Biochemist: The antibody Fv covers a mostly helical surface, with adjoining loops, on a Bacteroidales winged helix-turn-helix domain-containing protein.

Target: MVRLSINDKAYRIWQLLIDEKCMSVQGIAAHTYYEKEHVLLSLGWLIRENLVVLHDDDGVLLAELVTPISEKYY

Starting Fv: VH: EVQLLESGGGLVQPGGSLRLSCAASGFTDPGGISSWVRQAPGKGLEWVSAIIGFLGVTYYADSVKGRFTISRDNSKNTLYLQMNSLRAEDTAVYYCAKGAGNSPTLAFWGQGTLVTVSS VL: DIVMTQSPDSLAVSLGERATINCKSSQSLSLSKNKRNRLAWYQQKPGQPPKLLIYWASTRASGVPDRFSGSGSGTDFTLTISSLQAEDVAVYYCQQDKQFPWTFGQGTKVEIK

Co-folded model of the target and the binder:
């Protein structure tokens, strides 16, 4: 089993949120099979980089992708 | 429209250094992902480095780790590649590429700048 | 590292005929079940930078003609040009962005027969 760095896990969680837009911490853990602690550390990185925000919705932590105001370009 | 313009390429001896710049213009999100991709003459594309996010988390290909440093100045909307300890195998056209919005997909590319490492 | 292997290395196709390029990855490019495959296709004409054609294996980038299509999943992917035009002479690359290091296929050169 290859041990992934927190930076690598953060990248994978970011890609997941690009697809899903908003997920609970538990939902992220269930989709990635990462330990909850590693999900939280990865989300800390994503928050610091302005890629994700956290909401507390009645005790449930939700991670939401930051969507730029700029038009998407593809 | 985003446009990317690389500069700083040239001829350098082995062991030397160069700093590449990539100026972005148009509407840009200072977050997201920016990358350097290189192409040796007559060869395919090789990913070199990427930087993600506002403060910048960096990633490097093994062939350049410890020698190259990617950085970004968000106030100038400019991406950099500091290349140290250059080797002949680093000879390539270096492309600056950028993802659209919050996406790692490289939708925007510059014209490239040639780096030649030769005695 | 995820190794990306294209086939063929080159092909010659008559104008108006179908061109098919294959790309195989050494690992699945899906993050999990029912999620998008992290595979892009690029076109590079002589003397030009790469241009994004297809992302997420099958989604056409803005401004790309309908004759270009992508398909496949997991480890096996295909780029199809349904009716080759003269301006489609280029080298085509697949690329994975599932994980670092990002890797490209070796390229497929498409020529007019």
């Amino acid at each position: 089993m290859v041990r992934l760095s927190i930076n690598d896990k953060a990248y994978r969680i970011w890609q997941l949120l690009i697809d899903e837009k908003c997920m609970s911490v538990q939902g992220i853990a269930a989709h990635t099979y990462y330990e909850k602690e590693h999900v939280l550390l990865s989300l800390g990185w994503l928050i610091r980089e302005n890629l994700v925000v956290l909401h507390d919705d009645d005790g449930v932590l939700l991670a939401e992708l930051v969507t730029p105001i700029s038009e998407k370009y593809y | 429209e985003v446009q990317l313009l690389e500069s700083g390429g040239g001829l350098v001896q082995p062991g030397g250094s160069l700093r590449l710049s990539c100026a972005a213009s148009g509407f840009t999100d200072p977050g997201g992902i920016s990358s350097w991709v290189r192409q040796a003459p007559g060869k395919g594309l090789e990913w070199v480095s990427a930087i993600i996010g506002f403060l910048g988390v960096t990633y490097y290909a093994d062939s350049v780790k410890g020698r190259f440093t990617i950085s970004r100045d968000n106030s100038k909307n400019t991406l950099y590649l500091q290349m140290n300890s250059l080797r002949a195998e680093d000879t390539a056209v270096y492309y600056c590429a950028k993802g659209a919005g919050n996406s790692p997909t490289l939708a925007f590319w510059g014209q490239g700048t040639l780096v030649t490492v030769s005695s | 590292d995820i190794v990306m292997t294209q086939s063929p290395d080159s092909l010659a196709v008559s104008l108006g005929e179908r061109a098919t390029i294959n790309c195989k990855s050494s690992q699945s490019l899906s993050l999990s079940k029912n999620k998008r495959n992290r595979l892009a296709w690029y076109q590079q004409k002589p003397g030009q930078p790469p241009k994004l054609l297809i992302y997420w294996a099958s989604t056409r980038a803005s401004g790309v003609p309908d004759r270009f299509s992508g398909s496949g999943s997991g480890t096996d992917f295909t780029l199809t040009i349904s009716s080759l035009q003269a301006e489609d002479v280029a080298v085509y690359y697949c690329q994975q962005d599932k994980q670092f290091p990002w890797t490209f296929g070796q390229g497929t050169k498409v020529e007019i027969k």

Structural biologist: Numbering is sequential along each chain. HC and LC mark the antibody's heavy and light chains; unmarked residues are the target's. All structures and outcomes here are computed predictions, untested by experiment.

Biochemist: LC Leu31 rests on Gln15, LC Arg36 pairs with Asp19, and LC Ala61 has no steady contact. Would LC L31S/R36I/A61S bind less well than the start?

Structural biologist: Yes, far less well, the predictions say. No reliable pose emerges to explain why.

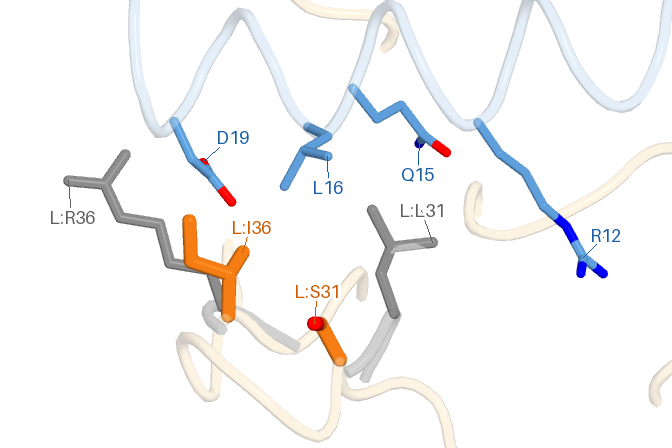
LC L31S/R36I overlaid on the earlier pose near Gln15 and Asp19, with old side chains gray, new ones orange and target residues blue. These views use one predicted model apiece and draw its polar contacts as dashes; the text goes by what most predictions agree on, which may be fewer bonds.

Biochemist: LC Arg38 bonds to Gln15's backbone and Asp19; LC Phe100 meets Tyr11. Is LC R38S/F100Y tighter or looser?

Structural biologist: Predicted to be far looser. Its placement is uncertain, and neither replacement can be singled out.

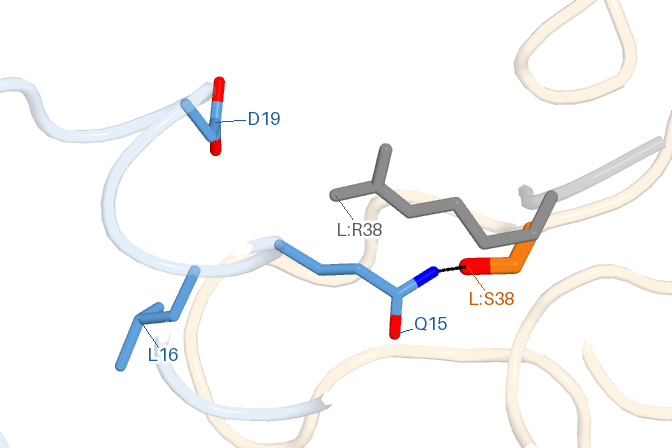
LC R38S near Gln15 and Asp19.

Biochemist: HC Pro104 touches Tyr11, LC Gln99 hydrogen-bonds to Arg12, and LC Tyr55 lacks a partner. What impact has HC P104F with LC Y55I/Q99W?

Structural biologist: Negative, by prediction. HC Phe104 contacts Tyr11, Trp14, Gln15 and Ile18, LC Ile55 reaches Tyr74, and LC Trp99 meets Leu4 and Arg12. Perhaps that cannot repay the lost hydrogen bond and HC Asn102's departure from Pro68.

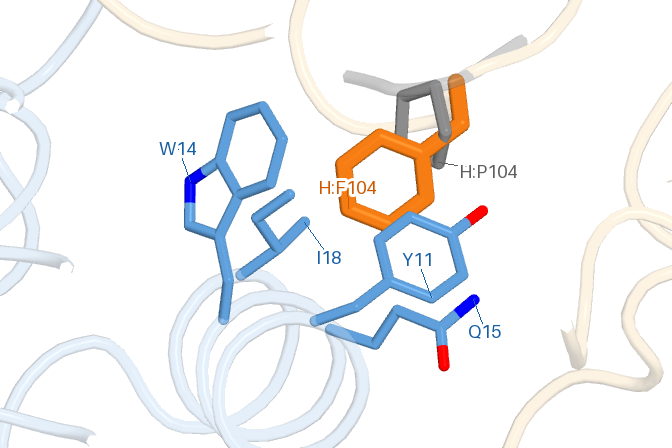
HC P104F near Tyr11, Trp14, Gln15 and Ile18.

Biochemist: HC Asn102 engages Val66's backbone and Pro68; LC Trp102 packs against and hydrogen-bonds to Tyr11. Would HC N102W with LC Y55F/W102G bind less well?

Structural biologist: Yes, the computed loss is large, with no dependable pose. Stripping the indole from beside Tyr11 may contribute.

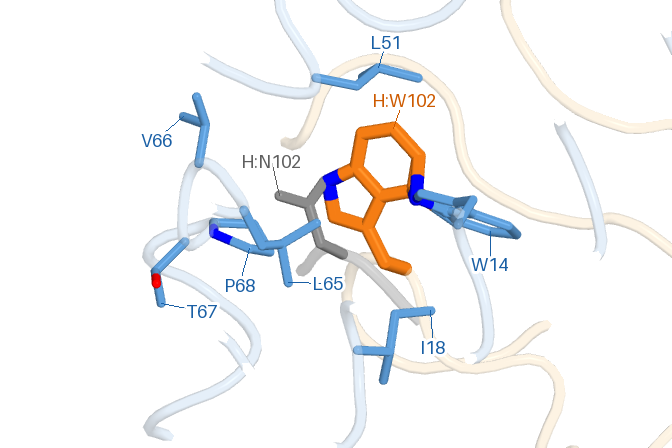
HC N102W near Val66 and Pro68.

Biochemist: HC Gly101 grazes Pro68. Is HC G101K with LC R38S tighter or looser?

Structural biologist: Neither; predicted affinity roughly matches the start. HC Lys101 lies against Pro68 and Tyr74, while LC Ser38 only brushes Gln15. Either the lysine compensates or the arginine is dispensable.

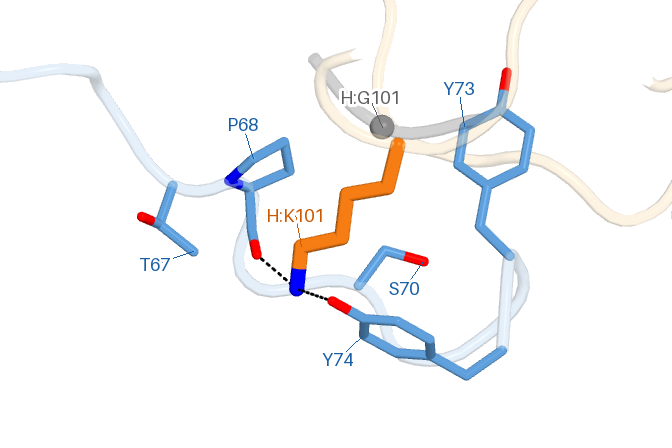
HC G101K near Pro68 and Tyr74.

Biochemist: LC Asp97's backbone bonds to Tyr11 and Gln15; HC Phe108 has no lasting contact. How would you describe the impact of HC F108M with LC D97N?

Structural biologist: Negligible, as modelled. LC Asn97 keeps the Tyr11 bond, and LC Arg38 and LC Lys98 add bonds to Gln15, plausibly an even trade.

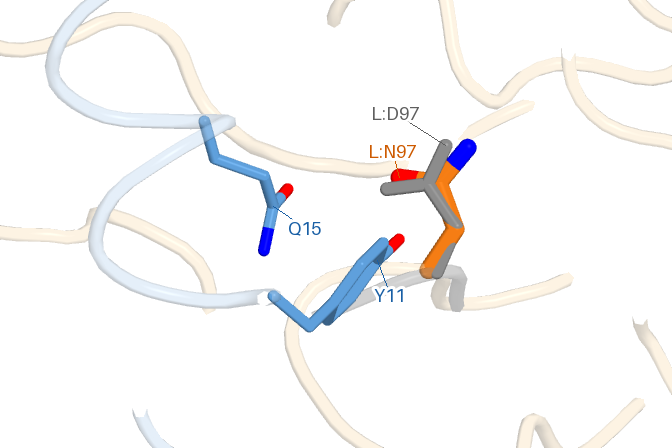
LC D97N near Tyr11 and Gln15.

Biochemist: HC Gly32 skims Leu51, HC Thr105 is unengaged, and LC Gln99 bonds to Arg12. Would HC G32I/T105R with LC Q99D bind less well?

Structural biologist: No, about as well, by prediction. HC Ile32 meets Trp14, Leu51 and Pro68, and LC Asp99 salt-bridges Arg12. Possibly offsetting that, HC Pro104 shifts from Tyr11 to Gln15, and LC Asp97 releases Gln15.

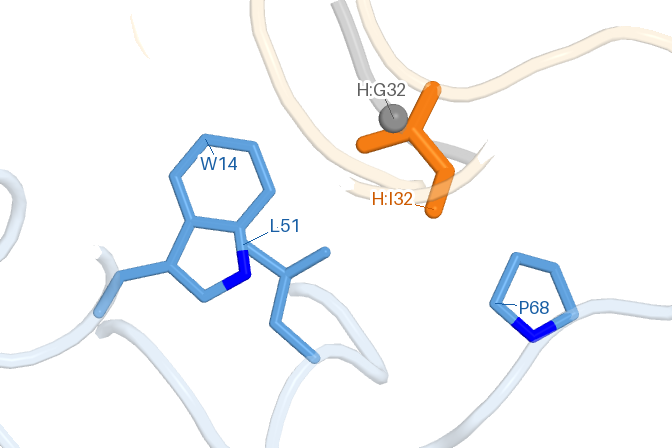
HC G32I near Trp14, Leu51 and Pro68.

Biochemist: HC Asp29 leans on Pro68; LC Ser62 has no steady partner. Is HC D29A with LC S62T tighter or looser?

Structural biologist: Neither, as computed. The Pro68 contact goes, while LC Thr62 touches Tyr74 and bonds to its backbone, perhaps balancing the loss.

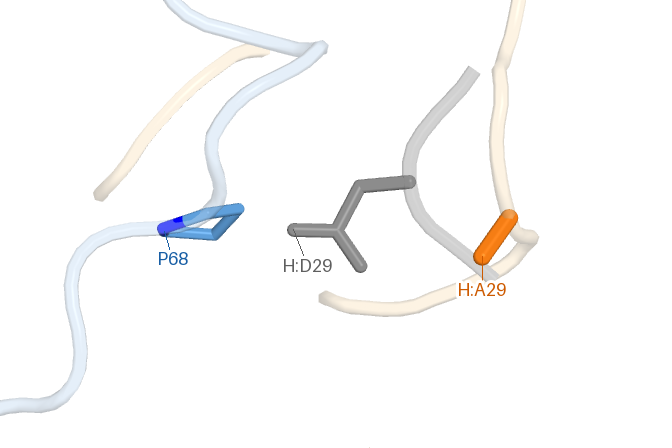
HC D29A near Pro68.

Biochemist: HC Val57 sits against Asn7, Trp45 and Glu49; HC Pro30 holds nothing. What impact has HC P30R/V57L?

Structural biologist: Positive, the predictions suggest, so this design becomes the current lead. HC Leu57 contacts Trp45 and Glu49, HC Ile52 trades Tyr11 for Leu51, and HC Arg30 finds no steady partner. The longer leucine may fit Trp45 better, though neither replacement is isolated.

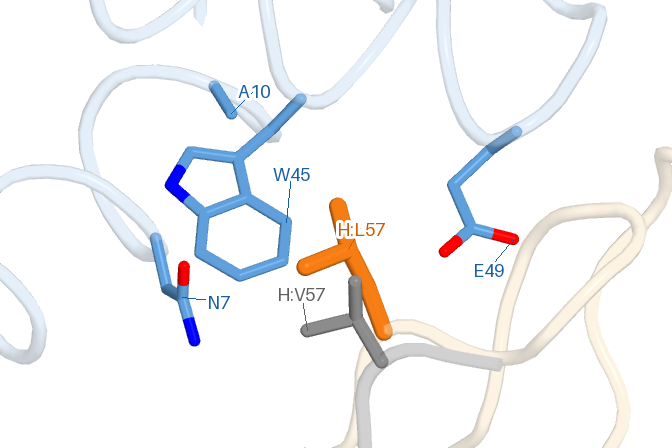
HC V57L near Asn7, Trp45 and Glu49.

Biochemist: In that lead, HC Leu57 adjoins Trp45, LC Phe100 rests on Tyr11, and LC Gln99 grazes Tyr11. Would adding HC L57Y and LC Q99H/F100L weaken binding?

Structural biologist: Yes, greatly, by prediction, leaving no trustworthy pose. Tyrosine might crowd Trp45, or Tyr11 might miss its aromatic neighbour.

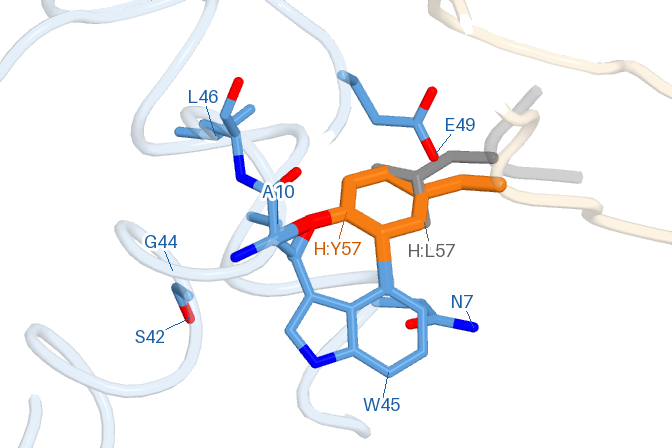
HC L57Y near Trp45 and Glu49.

Biochemist: HC Leu55 contacts Arg48 and Glu49, LC Arg38 holds Gln15 and Asp19, and LC Lys98, near Arg12, bonds to Gln15. Is HC L55I with LC R38K/K98G tighter or looser?

Structural biologist: Neither; modelled affinity stays near the current lead's. HC Ile55 keeps both contacts and LC Lys38 keeps Asp19. Conserved chemistry may suffice, although bonds to Gln15 and LC Lys35's salt bridge with Glu20 disappear.

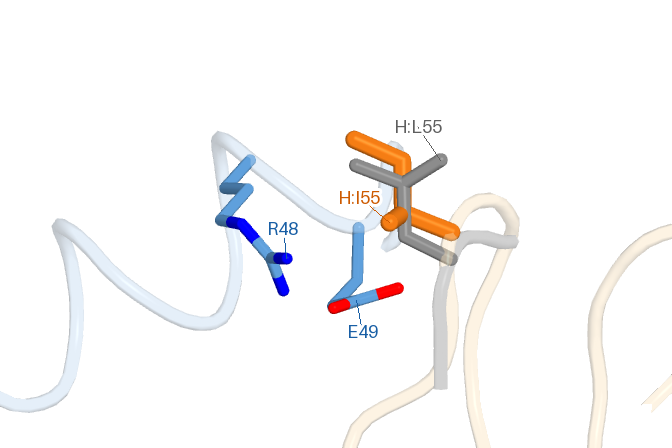
HC L55I near Arg48 and Glu49.

Biochemist: HC Gly31 brushes Leu51, and HC Ile52 nestles against Trp14 and Leu51. What is the impact of HC G31K/I52F?

Structural biologist: Expected to be negative. HC Lys31 engages Asn50 and Leu51, and HC Phe52 adds Leu46, but HC Phe54 loses Asn50. Extra bulk may displace that antibody loop.

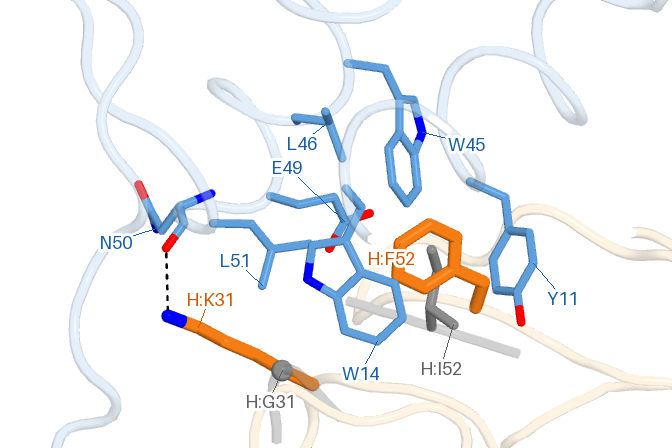
HC G31K/I52F near Trp14, Leu46, Asn50 and Leu51.

Biochemist: HC Asp29 now lacks a partner, HC Leu55 meets Arg48, and LC Arg36 pairs with Asp19. Would HC D29F/L55V with LC R36K bind less well?

Structural biologist: No, predicted binding is similar. HC Val55 preserves its contacts and HC Phe29 stays unengaged. LC Lys36 loses Asp19 and approaches the like-charged Lys21; a new bond from LC Ser32 to Glu20 may help compensate.

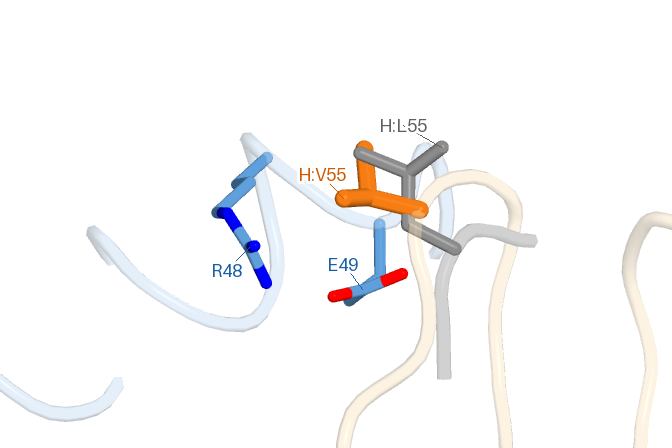
HC L55V near Arg48 and Glu49.

Biochemist: LC Leu31 touches Gln15, which also bonds to the backbones of LC Asp97 and LC Lys98. Is LC L31I/D97V/K98R tighter or looser?

Structural biologist: Tighter, by prediction, making it the current lead. LC Ile31 spans Gln15 and Leu16, LC Val97 keeps the backbone bond to Tyr11, and LC Arg98 remains near Arg12. New bonds from LC Ser32 to Asp19 and HC Thr58 to Asn7 may outweigh those lost at Gln15 and Val66, but the credit cannot be divided.

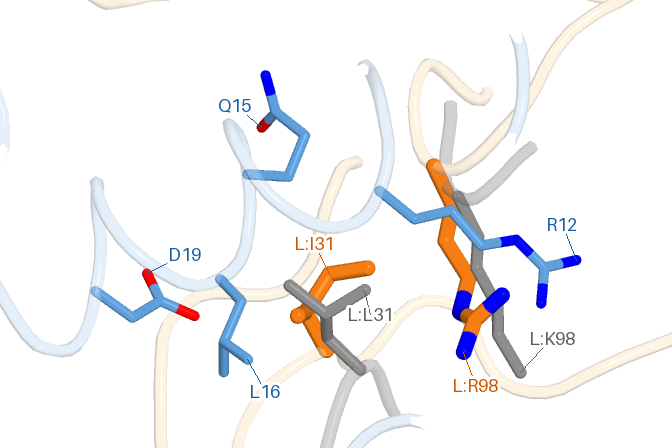
LC L31I/K98R near Arg12, Gln15 and Leu16.

Biochemist: Here HC Gly31 skims Trp14 and Leu51, HC Pro104 grazes Tyr11 and Gln15, and LC Arg36 bonds to Ile18 and Asp19. What impact has HC G31K/P104G with LC R36N?

Structural biologist: Negligible, as computed. HC Lys31 meets Asn50, HC Gly104 disengages, and LC Asn36 hardly reaches Asp19. The contacts don't explain why these losses cost so little.

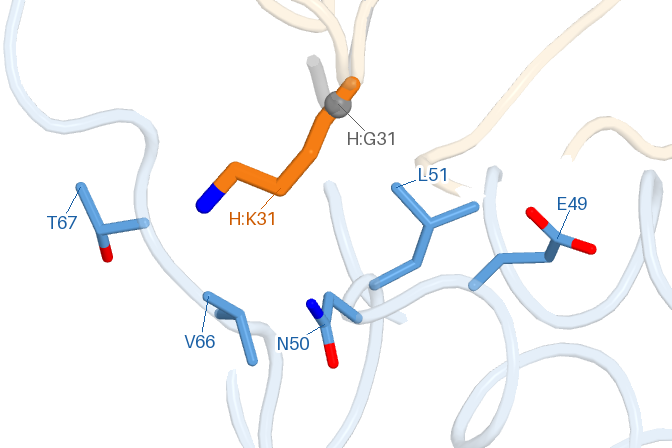
HC G31K near Asn50 and Leu51.

Biochemist: Which design is best overall?

Structural biologist: HC P30R/V57L with LC L31I/D97V/K98R, predicted to bind far better than the start, with a confidently modelled interface.

Its sequence: VH: EVQLLESGGGLVQPGGSLRLSCAASGFTDRGGISSWVRQAPGKGLEWVSAIIGFLGLTYYADSVKGRFTISRDNSKNTLYLQMNSLRAEDTAVYYCAKGAGNSPTLAFWGQGTLVTVSS VL: DIVMTQSPDSLAVSLGERATINCKSSQSLSISKNKRNRLAWYQQKPGQPPKLLIYWASTRASGVPDRFSGSGSGTDFTLTISSLQAEDVAVYYCQQVRQFPWTFGQGTKVEIK

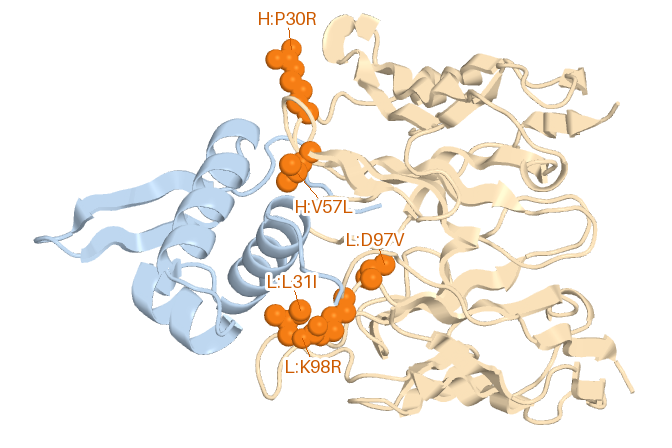
The final complex, with the target pale blue, the binder pale orange and side chains differing from the start as orange spheres.

Biochemist: What does this target want from a binder?

Structural biologist: The predictions favor moderate aliphatic side chains: HC Ile52 against Trp14 and Leu51, HC Leu57 against Trp45, and LC Ile31 against Gln15 and Leu16. The backbone of HC 54–56 holds Glu49, and HC 55 accepts leucine, isoleucine or valine. They also favor HC Tyr59, LC Phe100 and LC Trp102 around Tyr11, and polar or basic residues at LC 32, 35, 36 and 38 facing Asp19 and Glu20, though individual salt bridges seem expendable.

They discourage aromatic replacements at HC 52, 57, 102 and 104, and disturbing LC Phe100 or LC Trp102, although every such warning rests on combined replacements.